The target was the S4 domain-containing protein YaaA, from the Terrabacteria group.

Target sequence: MQIKIYTGYITLGQLLKFAGLIDTGGQVKEFIAGNSILINGEATEQRGKKIYAGDVVQINKTVFTITR

Starting antibody Fv, with heavy chain (HC) and light chain (LC) each numbered sequentially: VH: QVQLVQSGAEVKKPGASVKVSCKASGYTFTPYRIHWVRQAPGQGLEWMGYILNYLPPAKYAQNFQDRVTMTRDTSISTAYMELSRLRSDDTAVYYCARDSDDPMSLAIKYWGQGTTVTVSS VL: DIVMSQSPSSLSASVGDRVTITCKSSQSLYDSLFDQNLLAWYQQKPGKSPKLLIYWASNRESGVPDRFSGSGSGTDFTLTISSLQPEDFATYYCQQSYDLRTFGQGTKLEIK

A model of the two together, with the target as the first chain:
């Protein structure tokens, strides 16, 4: 799935809220702990992790491609 | 030239269901939420829920949770809202609406023309 | 659900007046994920669909005249029209997007 960004980057927490995987910021820590999250193939546990155009984010079986 | 074109007006009896369609055009591919918002005569806007272009499941306002179903057919770029167990106070104009161009704003920008649903005995 | 309360419910004003409409939320709309207050303002004219004016409390949507401005944070927000024009005769709604969505009840602006 392709997501166009209009800023220099978005954060993992923003992506999770956009995608409806969380409702509020208070849910982020629990979601990250319970799910597989890879950015360009590398695992992350940081809600503030920056995601740039050209990045590929995999959350469990769903793949997000980030574009400008 | 984003356009949302809704199905025509409906007249229903209490206890029935209504399914309103919303055909989207003028944009491709970037996932945007489709929201459903209703407005009873002389009243304010009431948000009912949204569906995103892909999974996960639709999100609903609490007071519609048990009566509303929102679905999407991506092959024809069409979203649907079905409201069951209709009562007279469900009489309203029902709008579909899409997220702003930057969906991270979480704001709603593009609106359909509205579909009048009248529930009368 | 987050409750949104607008004030006043209606008002009358003259062309050229400065108009202020307030919106209060039942809880803070500041979202640390976005570093923004997740509050939008909409204009709706009779028989028309709503039009987005302001997002993130103070960001004017493209094509919206600069006489419209938004301010506030936390639970208290304001829409201001600095010099009222005849085409501004409408009903105005605030909306939170912090937890799902909720509209305020609306403020009807009539031109005297």
């Amino acid at each position: 799935m392709q997501i166009k960004i209009y800023t220099g980057y978005i954060t993992l927490g923003q992506l999770l809220k956009f995608a409806g995987l969380i409702d509020t910021g208070g849910q982020v820590k629990e979601f990250i702990a319970g799910n597989s999250i890879l950015i360009n193939g590398e695992a992350t546990e940081q809600r503030g992790k920056k995601i740039y155009a050209g990045d590929v984010v995999q959350i469990n079986k769903t793949v997000f491609t980030i574009t400008r | 030239q984003v356009q949302l074109v809704q199905s025509g007006a409906e007249v229903k009896k209490p206890g029935a269901s209504v399914k309103v369609s919303c055909k989207a055009s003028g944009y491709t591919f970037t996932p945007y939420r489709i929201h459903w918002v209703r407005q009873a005569p002389g009243q304010g806007l009431e948000w009912m829920g949204y569906i995103l272009n892909y999974l996960p499941p639709a999100k609903y306002a609490q007071n519609f949770q048990d009566r509303v179903t929102m679905t999407r057919d991506t092959s024809i770029s069409t979203a649907y809202m079905e409201l069951s167990r209709l009562r007279s106070d469900d009489t309203a104009v029902y709008y579909c609406a899409r997220d702003s161009d930057d969906p991270m704003s979480l704001a709603i920008k593009y609106w359909g023309q509205g579909t009048t649903v009248t529930v009368s005995s | 659900d987050i409750v949104m309360s607008q004030s006043p419910s209606s008002l009358s004003a003259s062309v050229g007046d400065r108009v202020t409409i307030t919106c209060k939320s039942s809880q803070s709309l500041y979202d640390s994920l976005f570093d923004q207050n997740l509050l939008a303002w909409y204009q709706q004219k009779p028989g028309k669909s709503p039009k987005l004016l302001i997002y993130w409390a103070s960001n004017r949507e493209s094509g919206v005249p600069d006489r419209f401005s938004g301010s506030g944070s936390g639970t208290d927000f304001t829409l201001t029209i600095s010099s009222l024009q005849p085409e501004d005769f409408a009903t105005y709604y605030c909306q939170q997007s912090y937890d799902l969505r909720t509209f305020g009840q609306g403020t009807k602006l009539e031109i005297k």

All structures and binding effects described here were computed, and none was measured.

## Design 1: HC Thr30 and Lys59

After HC Thr30 to Asp and HC Lys59 to Gln, the antibody was predicted to hold the target far more loosely than the starting design did. HC Thr30 had made no steady contact, but HC Lys59 had formed a salt bridge with target Asp23 and a hydrogen bond to the backbone of target Gly20. Neutral glutamine cannot replace that charge pairing, a plausible cost, although the mutant could not be placed reliably enough to check. The starting design was kept.

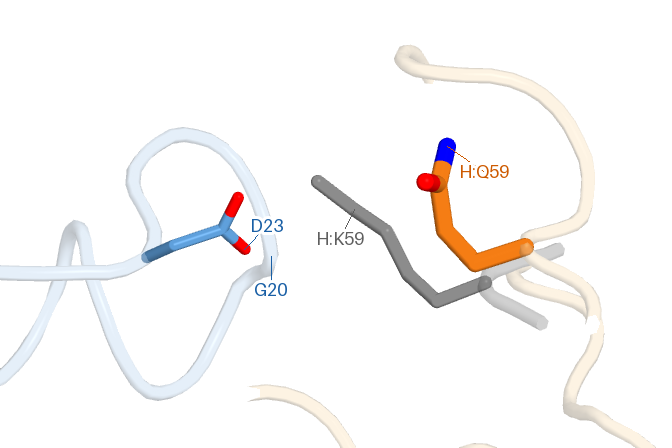
HC Lys59 to Gln beside target Gly20 and Asp23, with the old side chain gray, the new one orange and target residues blue. In every panel, a dashed line is a polar contact in that particular model; some don't hold up in repeat predictions, and the text doesn't count them.

## Design 2: HC Leu106 and LC Leu38

HC Leu106 to Ile with LC Leu38 to Phe made the modelled antibody neither tighter nor looser than the starting design. Isoleucine rested against target Lys17 as leucine had, and the larger LC Phe38 turned a marginal contact with that lysine into packing. Hydrogen bonds to target Tyr6 and Arg47 disappeared elsewhere, perhaps cancelling any benefit. Neither mutation was kept.

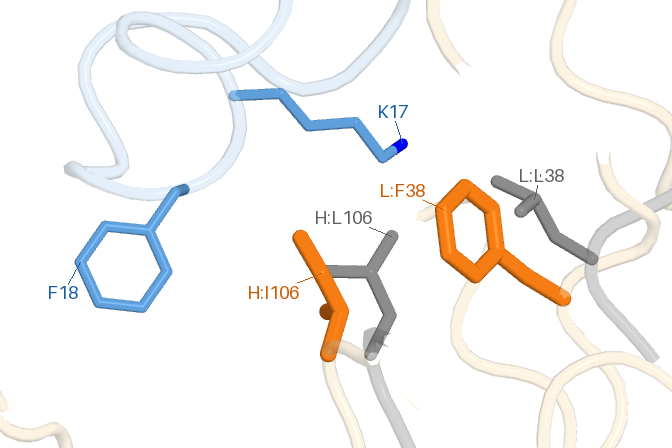
HC Leu106 to Ile and LC Leu38 to Phe, with target Lys17 and Phe18.

## Design 3: HC Thr30 and Tyr50

For the variant with HC Thr30 to Ile and HC Tyr50 to Phe, predicted binding weakened relative to the start. The isoleucine found a new contact on target Lys4. However, HC residue 50, stripped of its hydroxyl, no longer brushed target Gly20, and HC Leu106 lost its packing against target Lys17. The added contact apparently did not compensate, and the pair was dropped.

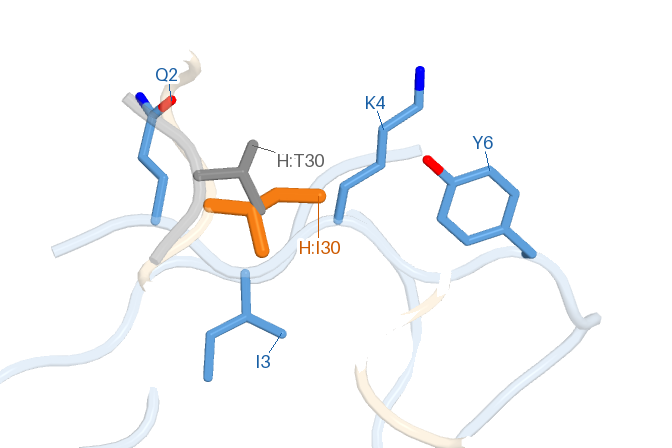
HC Thr30 to Ile, with target Gln2, Ile3, Lys4 and Tyr6.

## Design 4: HC Pro103 and LC Leu38

With HC Pro103 to Val and LC Leu38 to Trp, the computed interaction lost strength against the start. Valine preserved the contact with target Phe18, and tryptophan settled against target Lys17. Yet HC Arg33 and Leu52 stopped packing against target Phe18 and Ala19, respectively, suggesting that the new side chains disturbed the surrounding fit. Both were discarded.

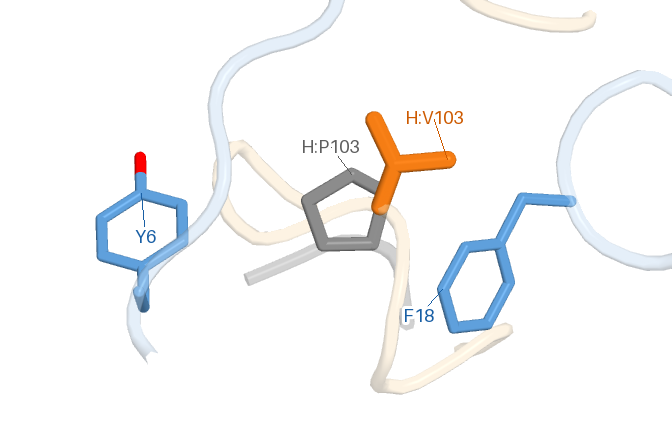
HC Pro103 to Val, with target Tyr6 and Phe18.

## Design 5: HC Pro103 and LC Ser97

After HC Pro103 to Ile and LC Ser97 to Asp, the antibody was predicted to grip the target more tightly than the starting design did. From the third HC binding loop, isoleucine reached target Ile3 as well as Phe18, so a longer nonpolar side chain may have covered this hydrophobic patch better. LC residue 97 only grazed target Lys17 before and after, although its new negative charge could have complemented the lysine. Their effects were not separated, and both mutations entered the best design so far.

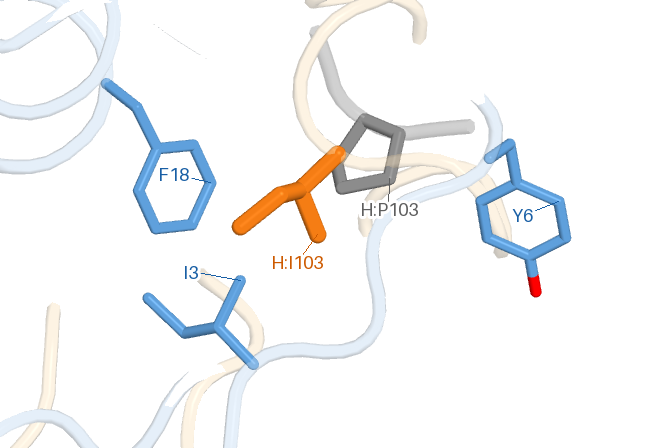
HC Pro103 to Ile, with target Ile3, Tyr6 and Phe18.

## Design 6: LC Asp31 and Phe34

LC Asp31 to Trp with LC Phe34 to Leu gave a looser predicted binder than the best design so far. Tryptophan spread over target Gly13, Gln14, Lys17 and Gly25, but gave up the aspartate's salt bridge to that lysine. Leucine retained the phenylalanine's contact with target Gln14 while losing target Lys17. Broader coverage seemed a poor trade for a charge pair and an aromatic contact, and neither mutation was kept.

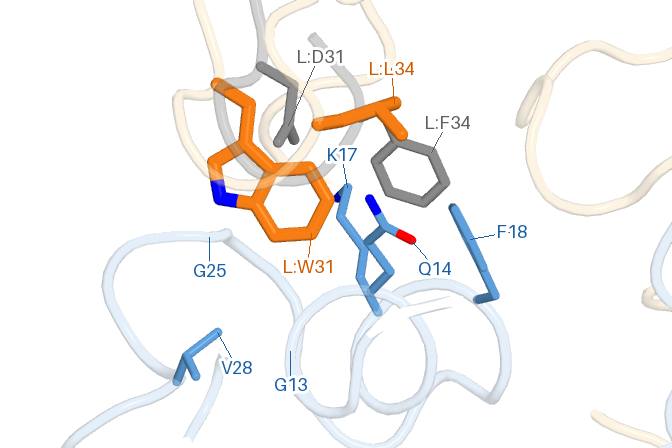
LC Asp31 to Trp and LC Phe34 to Leu, with target Gly13, Gln14, Lys17 and Gly25.

## Design 7: HC Ile103 and Leu106

For the variant with HC Ile103 to Asn and HC Leu106 to Phe, computed binding strength fell below that of design 5. Asparagine still met target Phe18 but lost target Ile3, while phenylalanine added target Lys17 to the leucine's contact with target Phe18. A polar amide probably suited the hydrophobic patch less well, though the bulkier ring may also have contributed. Design 5 stayed in place.

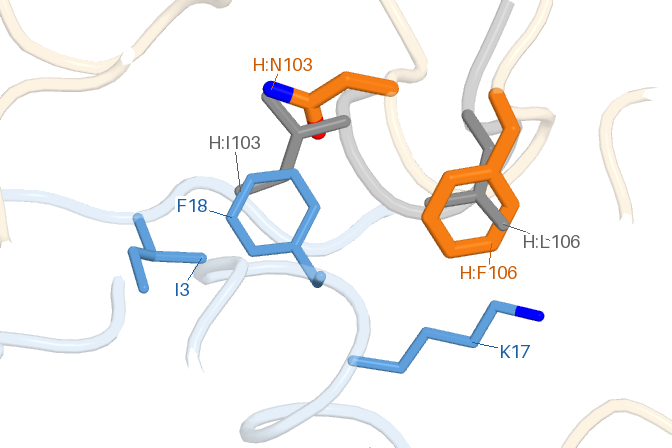
HC Ile103 to Asn and HC Leu106 to Phe, with target Ile3, Lys17 and Phe18.

## Design 8: HC Ile103 and LC Asp97

With HC Ile103 to Asp and LC Asp97 to Ser, the modelled interaction was far weaker than in the best design so far. HC Asp103 left target Ile3 and Phe18 and merely skimmed target Tyr6, consistent with the cost of placing a charge against nonpolar surface. The restored LC serine remained at the fringe of target Lys17, without the aspartate's complementary charge. Both changes were rejected.

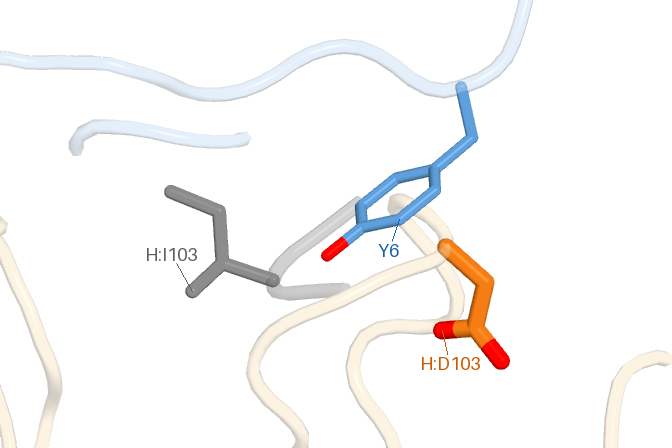
HC Ile103 to Asp near target Tyr6, with the old antibody laid onto the new pose.

## Design 9: HC Pro56 and LC Tyr98

After HC Pro56 to Lys and LC Tyr98 to Leu, the antibody was expected to hold on about as tightly as design 5. Lysine exchanged the proline's packing against target Leu21 for a hydrogen bond to the backbone of target Gly20. LC residue 98 lost target Thr24 but still bonded to target Lys17 through its own backbone, which needs no particular side chain. The pair was not carried forward.

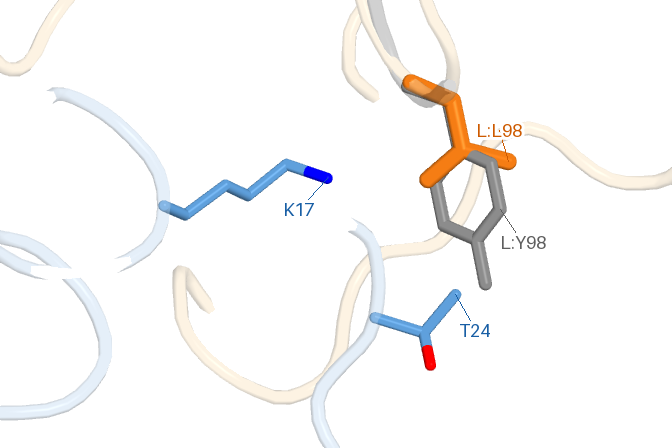
LC Tyr98 to Leu, with target Lys17 and Thr24.

## Design 10: LC Leu33 and Asp97

LC Leu33 to Tyr with LC Asp97 to Trp made the antibody a looser predicted binder than the best design so far. Tyrosine added hydrogen bonds to target Thr11, Gly13 and Arg47, and LC residue 97 gained one from its backbone to target Lys17. However, the leucine's packing against target Lys17 and its backbone bond to target Gln14 vanished, as did HC Leu52's contacts with target Phe18 and Ala19. New hydrogen bonds must displace bonds to water, so they may have repaid little. Neither mutation was retained.

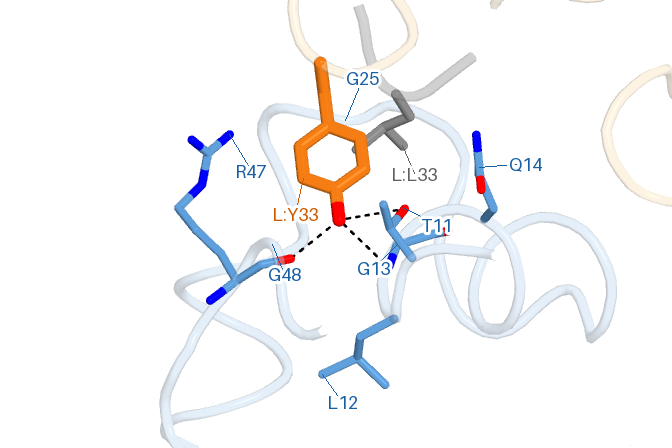
LC Leu33 to Tyr, with target Thr11, Gly13, Gln14, Gly25 and Arg47.

## Design 11: HC Thr30 and LC Phe34

For the variant with HC Thr30 to Gln and LC Phe34 to Arg, predicted binding fell far below that of design 5. The antibody adopted a different pose, with glutamine hydrogen bonding to target Asn60 and arginine to the backbone of target Phe18. The threonine had hardly touched target Met1, whereas the phenylalanine had lain against target Gln14 and Lys17. A positive charge beside that lysine may have disfavored the original arrangement. Both mutations were dropped.

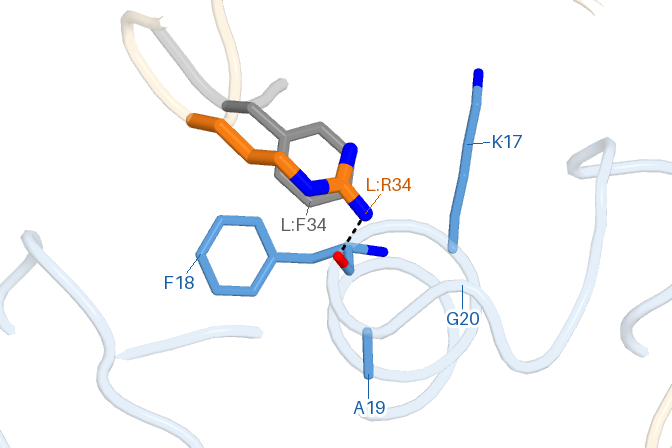
LC Phe34 to Arg near target Lys17, Phe18, Ala19 and Gly20, with the old antibody laid onto the new pose.

## Design 12: HC Phe29 and Pro57

With HC Phe29 to Ser and HC Pro57 to Lys, the computed interaction gained strength over the best design so far. Neither original residue had made steady contact. Serine now packed and hydrogen bonded with target Gln2, including a bond between their backbones, while lysine bonded to the backbone of target Gly20 and Leu21. HC Pro31 also gained target Phe18 and Phe64, although HC Arg33 and Leu52 lost some packing. Recruiting two idle loop positions plausibly helped, and both mutations were carried forward.

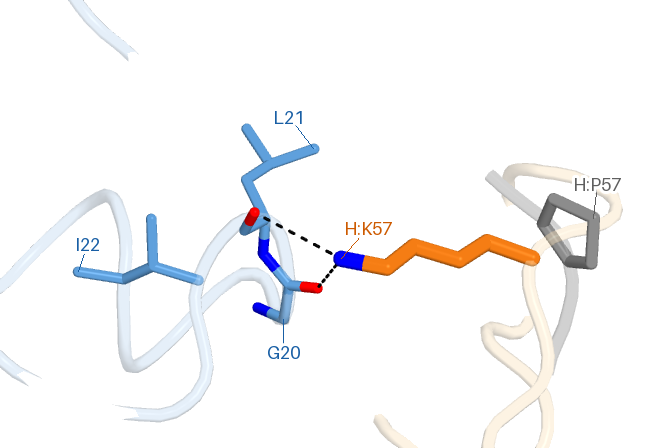
HC Pro57 to Lys, with target Gly20, Leu21 and Ile22.

## Design 13: HC Pro31 and Tyr50

After HC Pro31 to Ala and HC Tyr50 to Phe, the modelled antibody held on far more loosely than design 12. Proline had nestled among target Met1, Ile3, Phe18, Ala19 and Phe64, whereas the smaller alanine made only glancing contacts. Phenylalanine lacked the hydroxyl that had bonded to target Asp23, and HC Ser29 lost its hydrogen bonds to target Gln2. Either mutation could have been costly, and neither was kept.

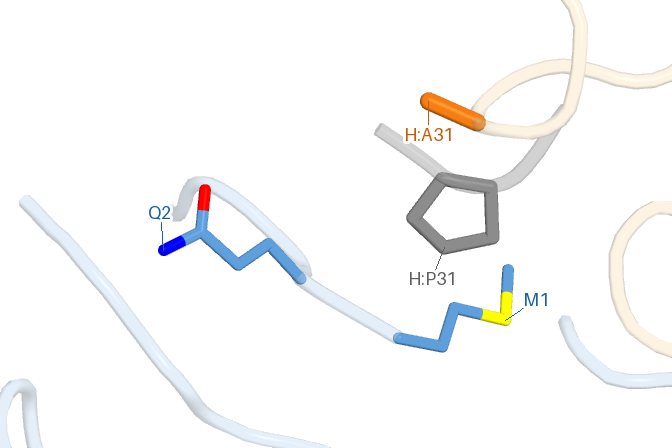
HC Pro31 to Ala near target Met1 and Gln2, with the old antibody laid onto the new pose.

## Design 14: HC Leu55 and Lys59

HC Leu55 to Val with HC Lys59 to Tyr loosened predicted binding relative to the best design so far. HC residue 55 remained peripheral, just reaching target Thr62. Tyrosine bonded to the backbone of target Gly20 but forfeited the salt bridge with target Asp23, and HC Lys57 lost its bonds to the target backbone. As in design 1, removing the positive charge was a plausible cause. The pair was discarded.

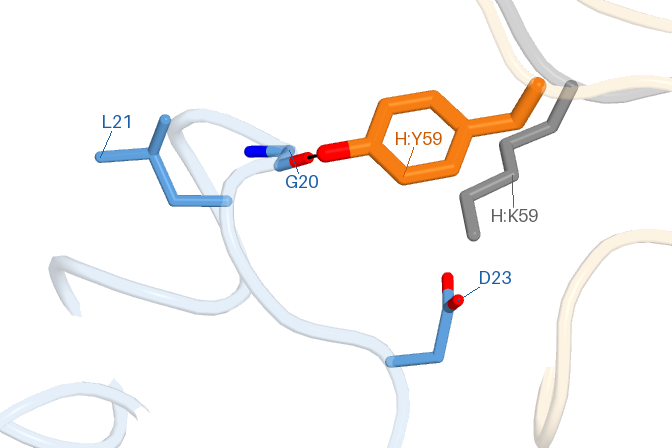
HC Lys59 to Tyr, with target Gly20, Leu21 and Asp23.

## Design 15: HC Ser29 and Pro56

For the variant with HC Ser29 to Glu and HC Pro56 to Asp, computed binding strength stayed near that of design 12. Glutamate lost one hydrogen bond to target Gln2 but preserved the packing and the bond between backbones, suggesting that the serine hydroxyl was dispensable. HC residue 56 had no lasting contact in either form. Design 12 was retained.

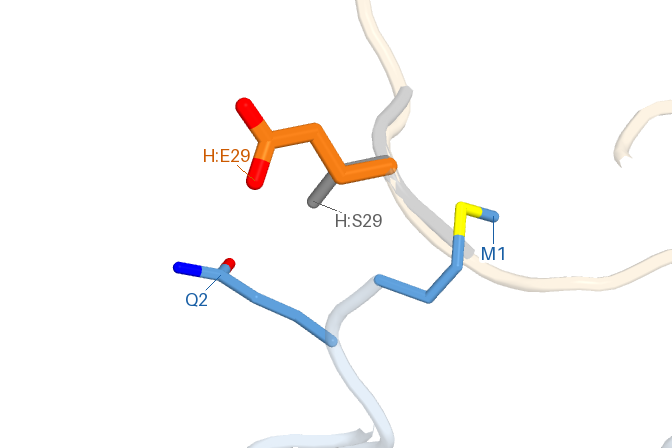
HC Ser29 to Glu, with target Met1 and Gln2.

## Design 16: HC Met104 and LC Phe34

With HC Met104 to Asp and LC Phe34 to Tyr, the predicted interaction roughly matched the best design so far. HC residue 104 swapped a faint contact with target Gln14 for one with target Tyr6, and was perhaps exposed enough to tolerate a charge. Tyrosine preserved the aromatic packing against target Gln14 and Lys17 and added a hydrogen bond to the former's backbone. Neither mutation was adopted.

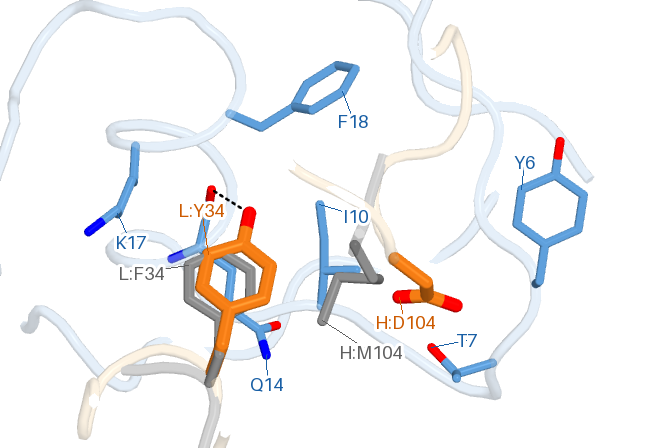
LC Phe34 to Tyr and HC Met104 to Asp, with target Tyr6, Gln14, Lys17 and Phe18.

## The overall best and its lessons

Design 12 was the best overall, with far stronger predicted binding than the start. It carried HC Phe29 to Ser, HC Pro57 to Lys, HC Pro103 to Ile and LC Ser97 to Asp.

Final sequence: VH: QVQLVQSGAEVKKPGASVKVSCKASGYTSTPYRIHWVRQAPGQGLEWMGYILNYLPKAKYAQNFQDRVTMTRDTSISTAYMELSRLRSDDTAVYYCARDSDDIMSLAIKYWGQGTTVTVSS VL: DIVMSQSPSSLSASVGDRVTITCKSSQSLYDSLFDQNLLAWYQQKPGKSPKLLIYWASNRESGVPDRFSGSGSGTDFTLTISSLQPEDFATYYCQQDYDLRTFGQGTKLEIK

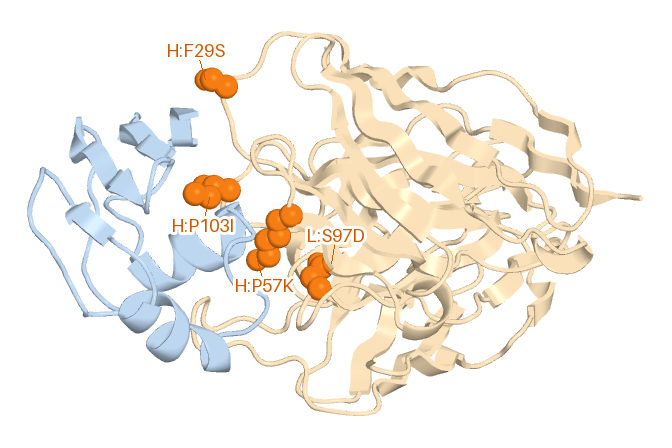
The whole final complex, with the target pale blue, the antibody pale orange and side chains that differ from the start as orange spheres.

Because mutations came in pairs, the preferences of single positions remained inferences. The predictions favored nonpolar cover for target Phe18 and its neighbors, supplied by HC Pro31, Tyr54, Ile103 and Leu106. Around target Lys17, they favored a negative charge at LC 31, leucine at LC 33 and an aromatic ring at LC 34. Target Asp23 was best served by lysine at HC 59 and a tyrosine hydroxyl at HC 50. Hydrogen bonds to the target backbone, from the backbone of HC 29 and from HC Lys57, extended the interface.

The predictions disfavored designs that put a polar or charged residue at HC 103, shrank HC Pro31, removed the HC Tyr50 hydroxyl, placed arginine at LC 34 or broke either salt bridge. They also argued against crowding target Lys17 with tryptophan, even where it added contacts.